The target was aminobenzoate oxygenase from Gammaproteobacteria. Its binding site was a helical surface rich in lysine, arginine and asparagine, with some acidic residues and a small nonpolar patch.

Target sequence: MSKLDKVTDNWANNASVRSWFPCFEEDPCLYDYPLSSLPEFEVDDNEGYEREKRSIATGLWIHYNWRTIQAEEQIAVPAISILCDFPYIRKEVKEGLLQTSVDEKFHTYCHTLAVNEAKERYNKEIDSIPSVTVREMKEKLSGETEEWKRNIVTVAYAAVAEVSINAFLEVLSRSLEIRVCNRTLVDKHNKDEAVHSLIFIEAVRDLIRYGSDDERVFLKESIMAAKDSFLKHDFGMYESVFSKHDLSVSFSKSSDSMSRNMKGVNRLLKTLDDEVTA

Starting minibinder, 67 residues: GVDDISESDLDILDLYYDQYQDDLEDSDDLDEEEEEEALDYFLSLSLSFLEDKGYDVTKEEIYNLFN

The predicted pose of the binder on its target:
Amino acid sequence: MSKLDKVTDNWANNASVRSWFPCFEEDPCLYDYPLSSLPEFEVDDNEGYEREKRSIATGLWIHYNWRTIQAEEQIAVPAISILCDFPYIRKEVKEGLLQTSVDEKFHTYCHTLAVNEAKERYNKEIDSIPSVTVREMKEKLSGETEEWKRNIVTVAYAAVAEVSINAFLEVLSRSLEIRVCNRTLVDKHNKDEAVHSLIFIEAVRDLIRYGSDDERVFLKESIMAAKDSFLKHDFGMYESVFSKHDLSVSFSKSSDSMSRNMKGVNRLLKTLDDEVTA
Amino acid sequence: GVDDISESDLDILDLYYDQYQDDLEDSDDLDEEEEEEALDYFLSLSLSFLEDKGYDVTKEEIYNLFN
């Protein structure tokens, strides 16, 4: 039995949608978001920051959940729909993609509940803004006039997202400075994503194996563009929150914290290279 | 203990382990600290999964299962 068969056969027992639901409890000693995980930064008013940092963490948590919702609704779910329509994707891969779609809808719901709970405690106006990844994907889509190219861009961004999201979720799922309910939500999400990573790699394998030469070349190009997008910090979201607290923040533009995301991307790139040479 | 882990739960640990191994093999630039972090992530993820299933195990026991 293949690894793909094993994970799809066990979905009903292992998926968080089958076994868990979020419960939000107060923990006045802990933060909503791990401020220590931010890139090195300076603010124009350190005393103001110290007064506001607990509320800033709540605003950052709200945007963290919105960024996750955006990746699922605007990247992963559309890509699943596209992949399920490809006649050359194996039926067992399509089964895994459908299970992933159920998981993504559940994650979206849980993250929406987290936003709503946090907004009850956050006493400032806050609105969703496009994440760096969604913004850059939409820019790339707007540059493509052919539907098959737009479909490949969407699939490429989803594949990179699914293989790299563990690194983003790990930061919060392992944080002891944040509320247990927040850490638990992210941990339950993260456990589902190891399986999603496998399923998307198998989908990419089918695209390379049975796609046209033009599709294979454009898929590799689109994966490289998506990788570049996913290596970026979303400084706009950070700055948006600080400005709500009348703080001007300047972040160090270091790339070291994003290097964790390359592990999953390297698995995806190796799959591309192995299937082309086979 | 690790002797009690079901075959289906071991299949998930095998997935986590394979992903960890692939990460090590595909990167020539990892220093010792990065290799330790990758191992600790695999052990932490595996431990969290097993604890959710009700198993009483340690990271050391999980490590020994795969070595």
């Amino acid at each position: 039995m293949s690894k793909l068969d094993k994970v799809t056969d066990n979905w009903a027992n292992n998926a968080s949608v089958r076994s868990w639901f979020p419960c939000f409890e107060e923990d006045p000693c802990l933060y909503d978001y791990p401020l220590s995980s931010l890139p090195e930064f300076e603010v124009d008013d350190n005393e103001g920051y110290e007064r506001e940092k607990r509320s800033i963490a709540t605003g950052l948590w709200i945007h963290y959940n919105w960024r996750t919702i955006q990746a699922e609704e605007q990247i992963a779910v559309p890509a699943i729909s596209i992949l399920c329509d490809f006649p050359y994707i194996r039926k067992e891969v399509k089964e895994g993609l459908l299970q992933t779609s159920v998981d993504e809808k559940f994650h979206t719901y849980c993250h929406t509940l987290a936003v709503n709970e946090a907004k009850e405690r956050y006493n400032k106006e806050i609105d969703s803004i496009p994440s760096v990844t969604v913004r850059e994907m939409k820019e790339k889509l707007s540059g493509e006039t052919e539907e098959w190219k737009r479909n490949i861009v969407t699939v490429a961004y989803a594949a990179v997202a699914e293989v790299s999201i563990n690194a983003f979720l790990e930061v919060l799922s392992r944080s002891l400075e944040i509320r247990v309910c927040n850490r638990t939500l992210v941990d339950k999400h993260n456990k589902d994503e190891a399986v999603h990573s496998l399923i998307f790699i198998e989908a990419v394998r089918d695209l390379i194996r049975y796609g046209s030469d033009d599709e294979r070349v454009f898929l590799k190009e689109s994966i490289m563009a998506a990788k570049d997008s996913f290596l970026k910090h979303d400084f706009g979201m950070y700055e948006s929150v600080f400005s709500k607290h009348d703080l001007s923040v300047s972040f160090s533009k270091s790339s070291d914290s994003m290097s964790r995301n390359m592990k999953g991307v390297n698995r995806l790139l190796k799959t591309l290279d192995d299937e082309v040479t086979a | 203990g690790v002797d009690d882990i079901s075959e289906s739960d071991l299949d998930i640990l095998d997935l986590y382990y394979d992903q960890y191994q692939d990460d090590l093999e595909d990167s020539d630039d990892l220093d010792e600290e990065e290799e330790e972090e990758a191992l600790d992530y695999f052990l932490s993820l595996s431990l969290s999964f097993l604890e959710d299933k009700g198993y009483d195990v340690t990271k050391e026991e999980i490590y020994n299962l795969f070595n």

All structures and binding outcomes here were computed predictions, and none was measured. Each variant was built on the template, the best design up to that point, and compared with it.

At the start, binder helix 1 ran from target K3, K6 and N14 across the nonpolar A194, V195 and L198 to K263 and R267. Helix 2 faced target E170, R174, D187, K188 and K191.

## Variant 1: positions 22, 40 and 48

Summary for D to E at position 22, D to Q at position 40 and S to R at position 48: a large predicted setback. In the template, D22 lay against target R267, D40 formed a salt bridge with target R174, and S48 hydrogen-bonded to target D187 and K191. The variant could not be placed reliably, so its contacts were unknown. A long, positive arginine may have fitted poorly beside target K191.

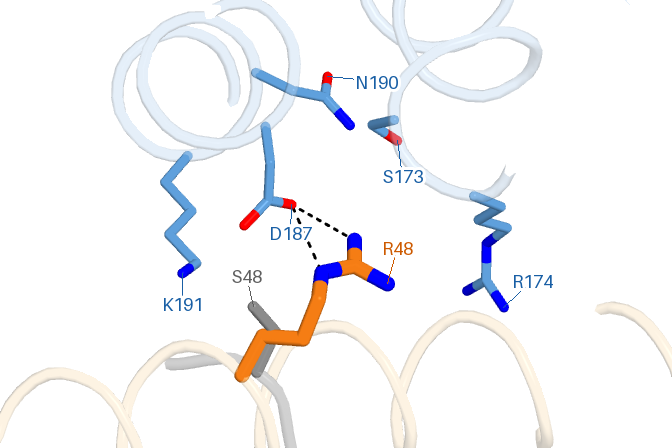
S to R at position 48 near target R174, D187 and K191, with the old side chain gray, the new one orange and target residues blue. Each close-up shows one of several predicted models, with close polar atoms joined by dashes; the text follows the consensus of the predictions, so the two can differ.

## Variant 2: positions 26 and 27

D to T at position 26 and S to N at position 27 left the binder with stronger predicted binding. Binder D26 had only grazed the target, and S27 had made no lasting contact. T26 now rested on target R267 and K270, while N27 hydrogen-bonded to target N266 and the K263 backbone. The pair probably helped by extending the interface into the loop, and both entered the template.

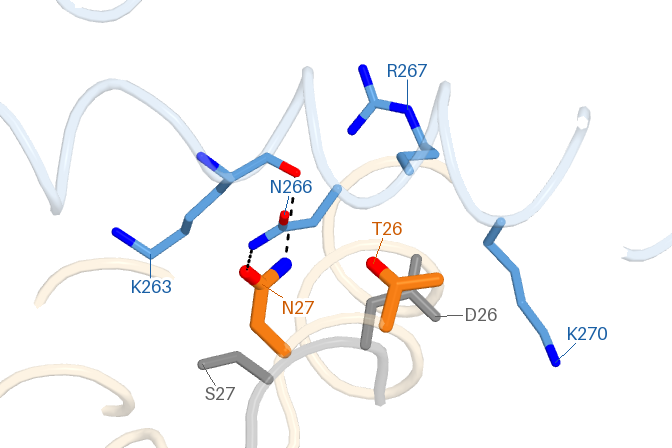
D to T at position 26 and S to N at position 27, with target K263, N266, R267 and K270.

## Variant 3: positions 11 and 19

According to the model, D to S at position 11 and Q to H at position 19 likely diminished binding. Neutral S11 still touched target K6 but gave up the salt bridge. H19 lay against target A194 and R267 without glutamine's hydrogen bond to the A194 backbone. Simple contact apparently did not make up for these polar interactions.

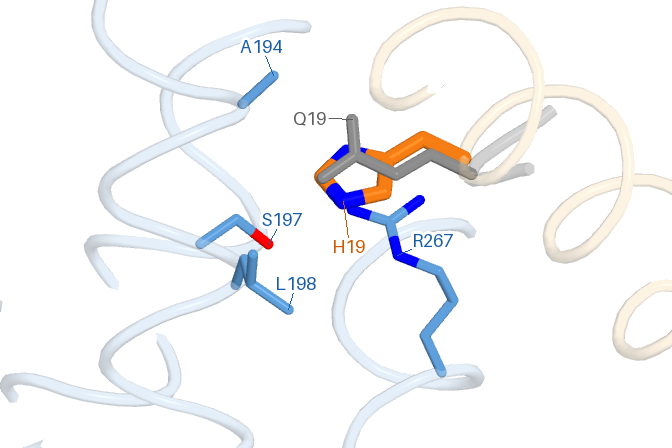
Q to H at position 19, with target A194 and R267.

## Variant 4: position 12

Summary for I to Q at position 12: a predicted improvement. Isoleucine had only leaned on target N14, whereas glutamine hydrogen-bonded to it. An amide can both donate and accept hydrogen bonds, which probably made it a better partner for asparagine. This lone replacement was carried forward.

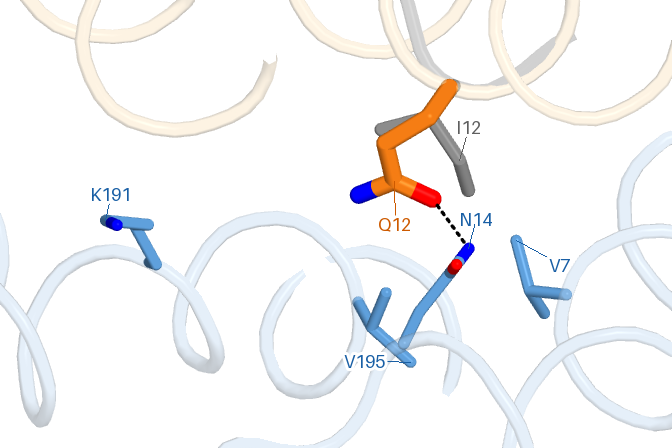
I to Q at position 12, with target V7, N14, K191 and V195.

## Variant 5: positions 26 and 41

T to D at position 26 and Y to R at position 41 left a binder predicted to be weaker. D26 lost threonine's close fit against target N266, R267 and K270. R41 traded tyrosine's hydrogen bond with target N190 for a salt bridge with target E170, but also brought positive charge near target R174, R260 and K263. Repulsion, looser packing or both may have outweighed the new bridge.

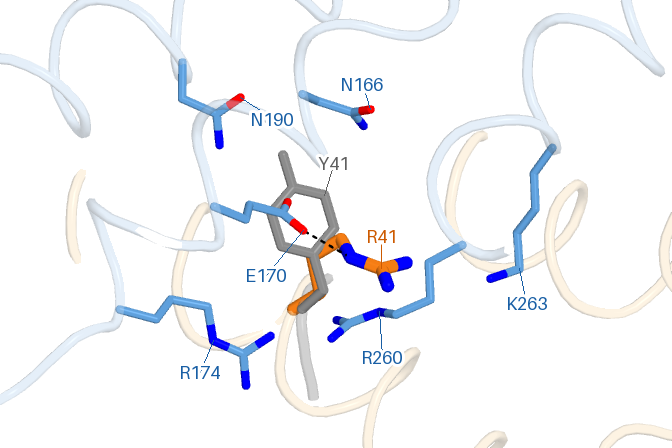
Y to R at position 41, with target E170, R174, N190, R260 and K263.

## Variant 6: position 15

In the model, L to W at position 15 likely diminished binding greatly. Leucine had covered target A194, V195 and L198. Tryptophan still touched V195 and L198 and hydrogen-bonded to the A194 backbone, but binder Q19 lost its packing on target A194, and binder S48 its backbone hydrogen bond to target K191. The bulky ring may have shifted the helices, though the contacts only partly explained so large a drop.

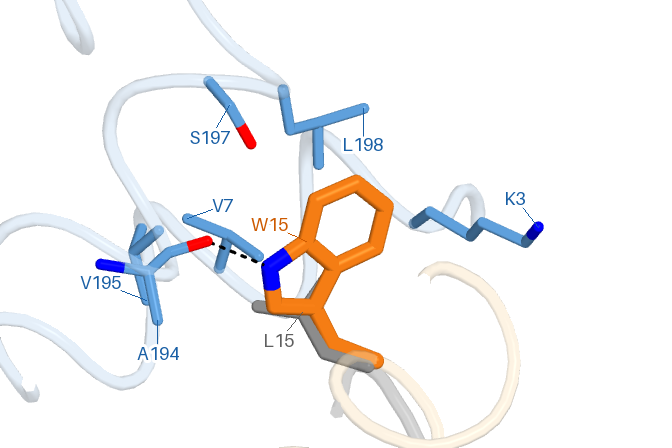
L to W at position 15, with target A194, V195 and L198.

## Variant 7: positions 41 and 45

Summary for Y to N at position 41 and L to I at position 45: a computed improvement. N41 gave up tyrosine's hydrogen bond to target N190 and made one to target E170, without adding charge. I45 kept leucine's contact with target K191 and also reached N190, while binder S48 settled against that same lysine. Either replacement could have been responsible, and both joined the template.

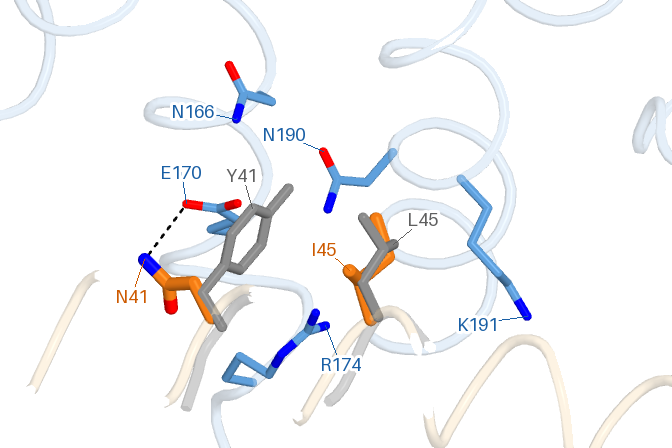
Y to N at position 41 and L to I at position 45, with target E170, N190 and K191.

## Variant 8: positions 22, 27 and 49

D to A at position 22, N to Y at position 27 and F to V at position 49 left predicted binding far weaker. A22 still touched target R267, but Y27 lost asparagine's hydrogen bonds to target K263 and N266. The smaller V49 met target K191 instead of N14, and binder L30 came away from target K263. A loosened loop was one plausible cause.

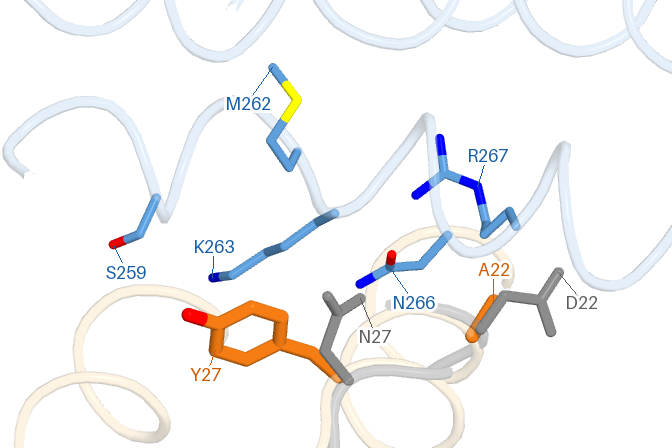
N to Y at position 27 and D to A at position 22, with target K263, N266 and R267.

## Variant 9: positions 26 and 48

The model indicated that T to Q at position 26 and S to W at position 48 likely diminished binding sharply. Q26 lost contact with target R267. W48 lay against target D187 and K191 without serine's hydrogen bonds, and binder Y16 and N27 lost theirs to the target backbone. The charged spot at D187 and K191 probably suited a small hydroxyl better than a large ring, although the two replacements were not separated.

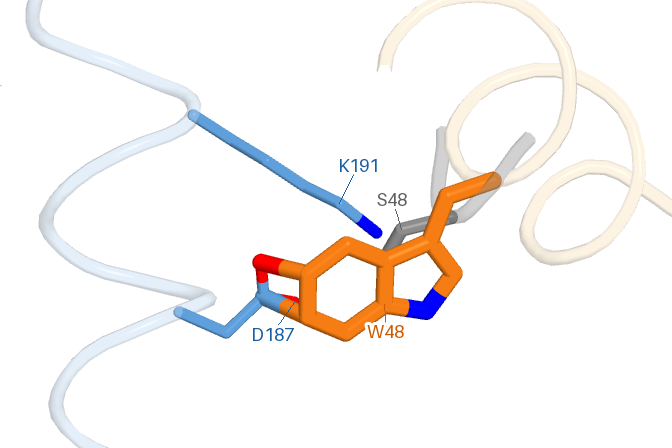
S to W at position 48, with target D187 and K191.

## Variant 10: positions 11, 52 and 53

Summary for D to W at position 11, D to S at position 52 and K to Y at position 53: a severe predicted setback. In the template, D11 formed a salt bridge with target K6, D52 did so with target K188 and K191, and K53 hydrogen-bonded to target N13 and N14. No dependable bound structure emerged for the variant. Removing acids that faced lysines may have been costly.

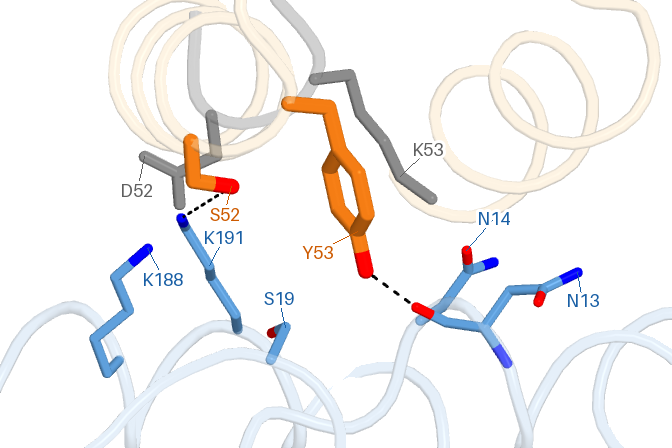
K to Y at position 53 and D to S at position 52, with target N13, N14, K188 and K191.

## Variant 11: positions 9, 44 and 65

D to S at position 9, S to A at position 44 and L to K at position 65 left a binder expected to be stronger. A44 rested against target R174, where serine had hydrogen-bonded, and neither S9 nor K65 held a stable contact. Binder S8 gained contacts with target N10 and N14, and binder D11 a hydrogen bond to N10, while binder L15, S48 and K53 lost some interactions. These mixed changes did not clearly explain the gain. All three replacements were kept.

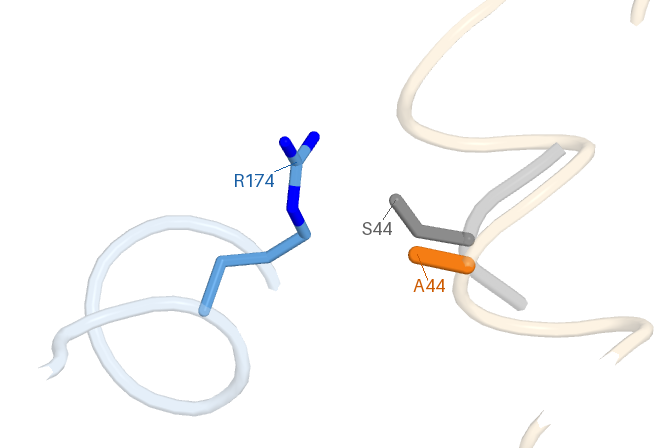
S to A at position 44, with target R174.

## Variant 12: positions 23, 40 and 45

By the model's account, D to T at position 23, D to E at position 40 and I to A at position 45 likely diminished binding. T23 lost the salt bridge to target R267, and the short A45 no longer reached target N190 and K191. Position 40 stayed at the fringe of the interface, so the lost charge pair and packing seemed the likelier causes.

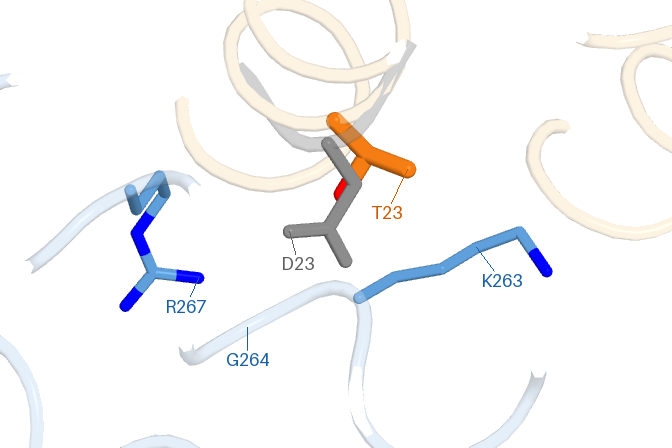
D to T at position 23, with target K263 and R267.

## Variant 13: positions 23 and 27

Summary for D to G at position 23 and N to I at position 27: a modelled setback. Glycine lost aspartate's contacts with target K263 and R267 and may also have destabilized the helix. I27 still touched target K263, but its nonpolar side chain could not reproduce asparagine's hydrogen bonds.

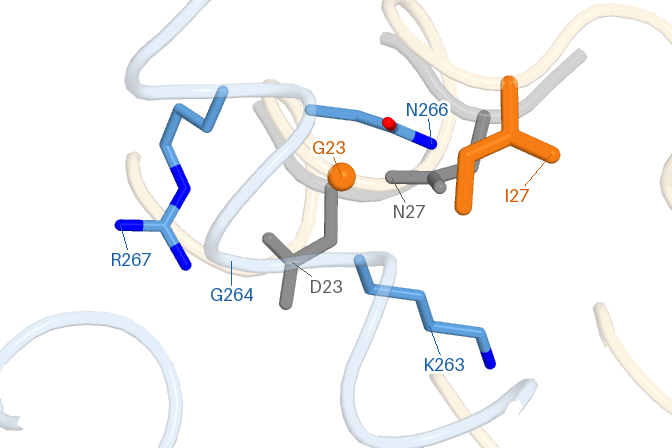
N to I at position 27 and D to G at position 23, with target K263, N266 and R267.

## Variant 14: positions 23, 33 and 40

D to N at position 23, E to D at position 33 and D to P at position 40 left computed binding much weaker. N23 kept aspartate's shape but lost the salt bridge to target R267, and binder N27 lost its bond to the target K263 backbone. Positions 33 and 40 made little or no contact before or after. Proline may have deepened the loss by distorting helix 2.

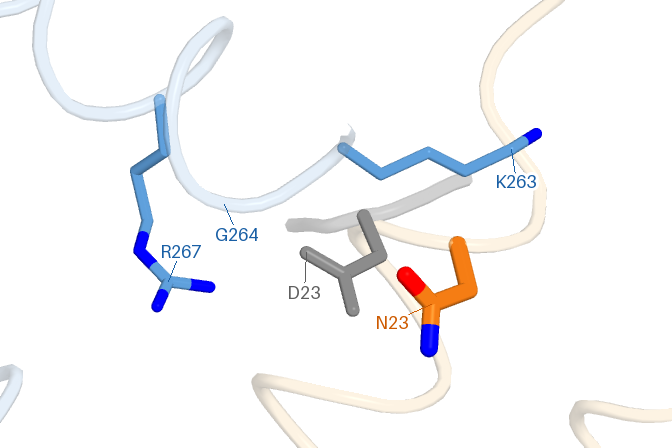
D to N at position 23, with target K263 and R267.

## Variant 15: positions 26, 37 and 49

The model suggested that T to V at position 26, E to Y at position 37 and F to I at position 49 likely diminished binding. V26 kept threonine's contacts, and Y37 only brushed target R174. I49 held on to target K191 but lost N14, to which binder Q12 also stopped hydrogen-bonding. The changes around that asparagine offered a possible explanation.

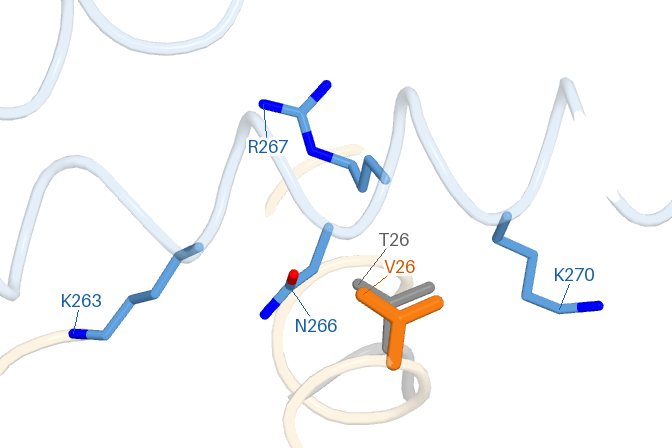
T to V at position 26, with target N266, R267 and K270.

## The resulting design

Variant 11 was the best overall and was predicted to bind far better than the start, with a confidently modelled interface. It carried the new residues S9, Q12, T26, N27, N41, A44, I45 and K65.

Final sequence: GVDDISESSLDQLDLYYDQYQDDLETNDDLDEEEEEEALDNFLAISLSFLEDKGYDVTKEEIYNKFN

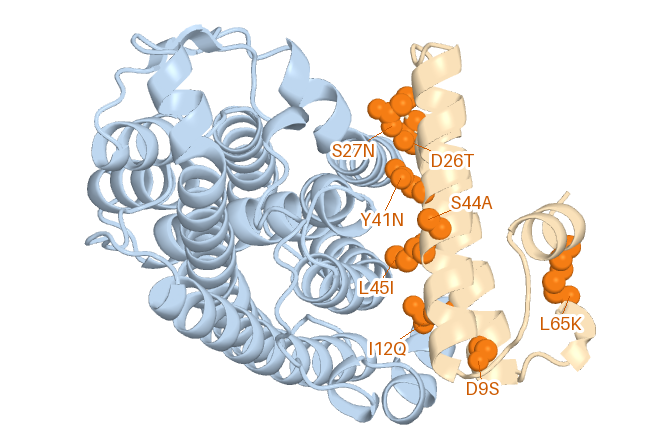
The final complex, with the target pale blue, the binder pale orange and side chains that differ from the start as orange spheres.

## What the predictions favored

The predictions favored acids opposite the target's positive residues: binder D11 at K6, D23 at R267, and D52 at K188 and K191. They also favored neutral hydrogen-bonding side chains, with binder Q12 at target N14, N27 at target K263 and N266, N41 at target E170, and a small S48 at target D187 and K191. Binder Q19 bonded to the backbone of the nonpolar patch, where L15 supplied packing of moderate size. Binder T26, I45 and F49 added packing elsewhere.

The predictions argued against bulk at binder positions 15 and 48, positive charge at 41, proline within helix 2, and trading salt bridges or hydrogen bonds at 11, 19, 23 and 27 for simple contact. Only positions 12 and 15 were changed alone, so the other preferences were inferred from grouped replacements.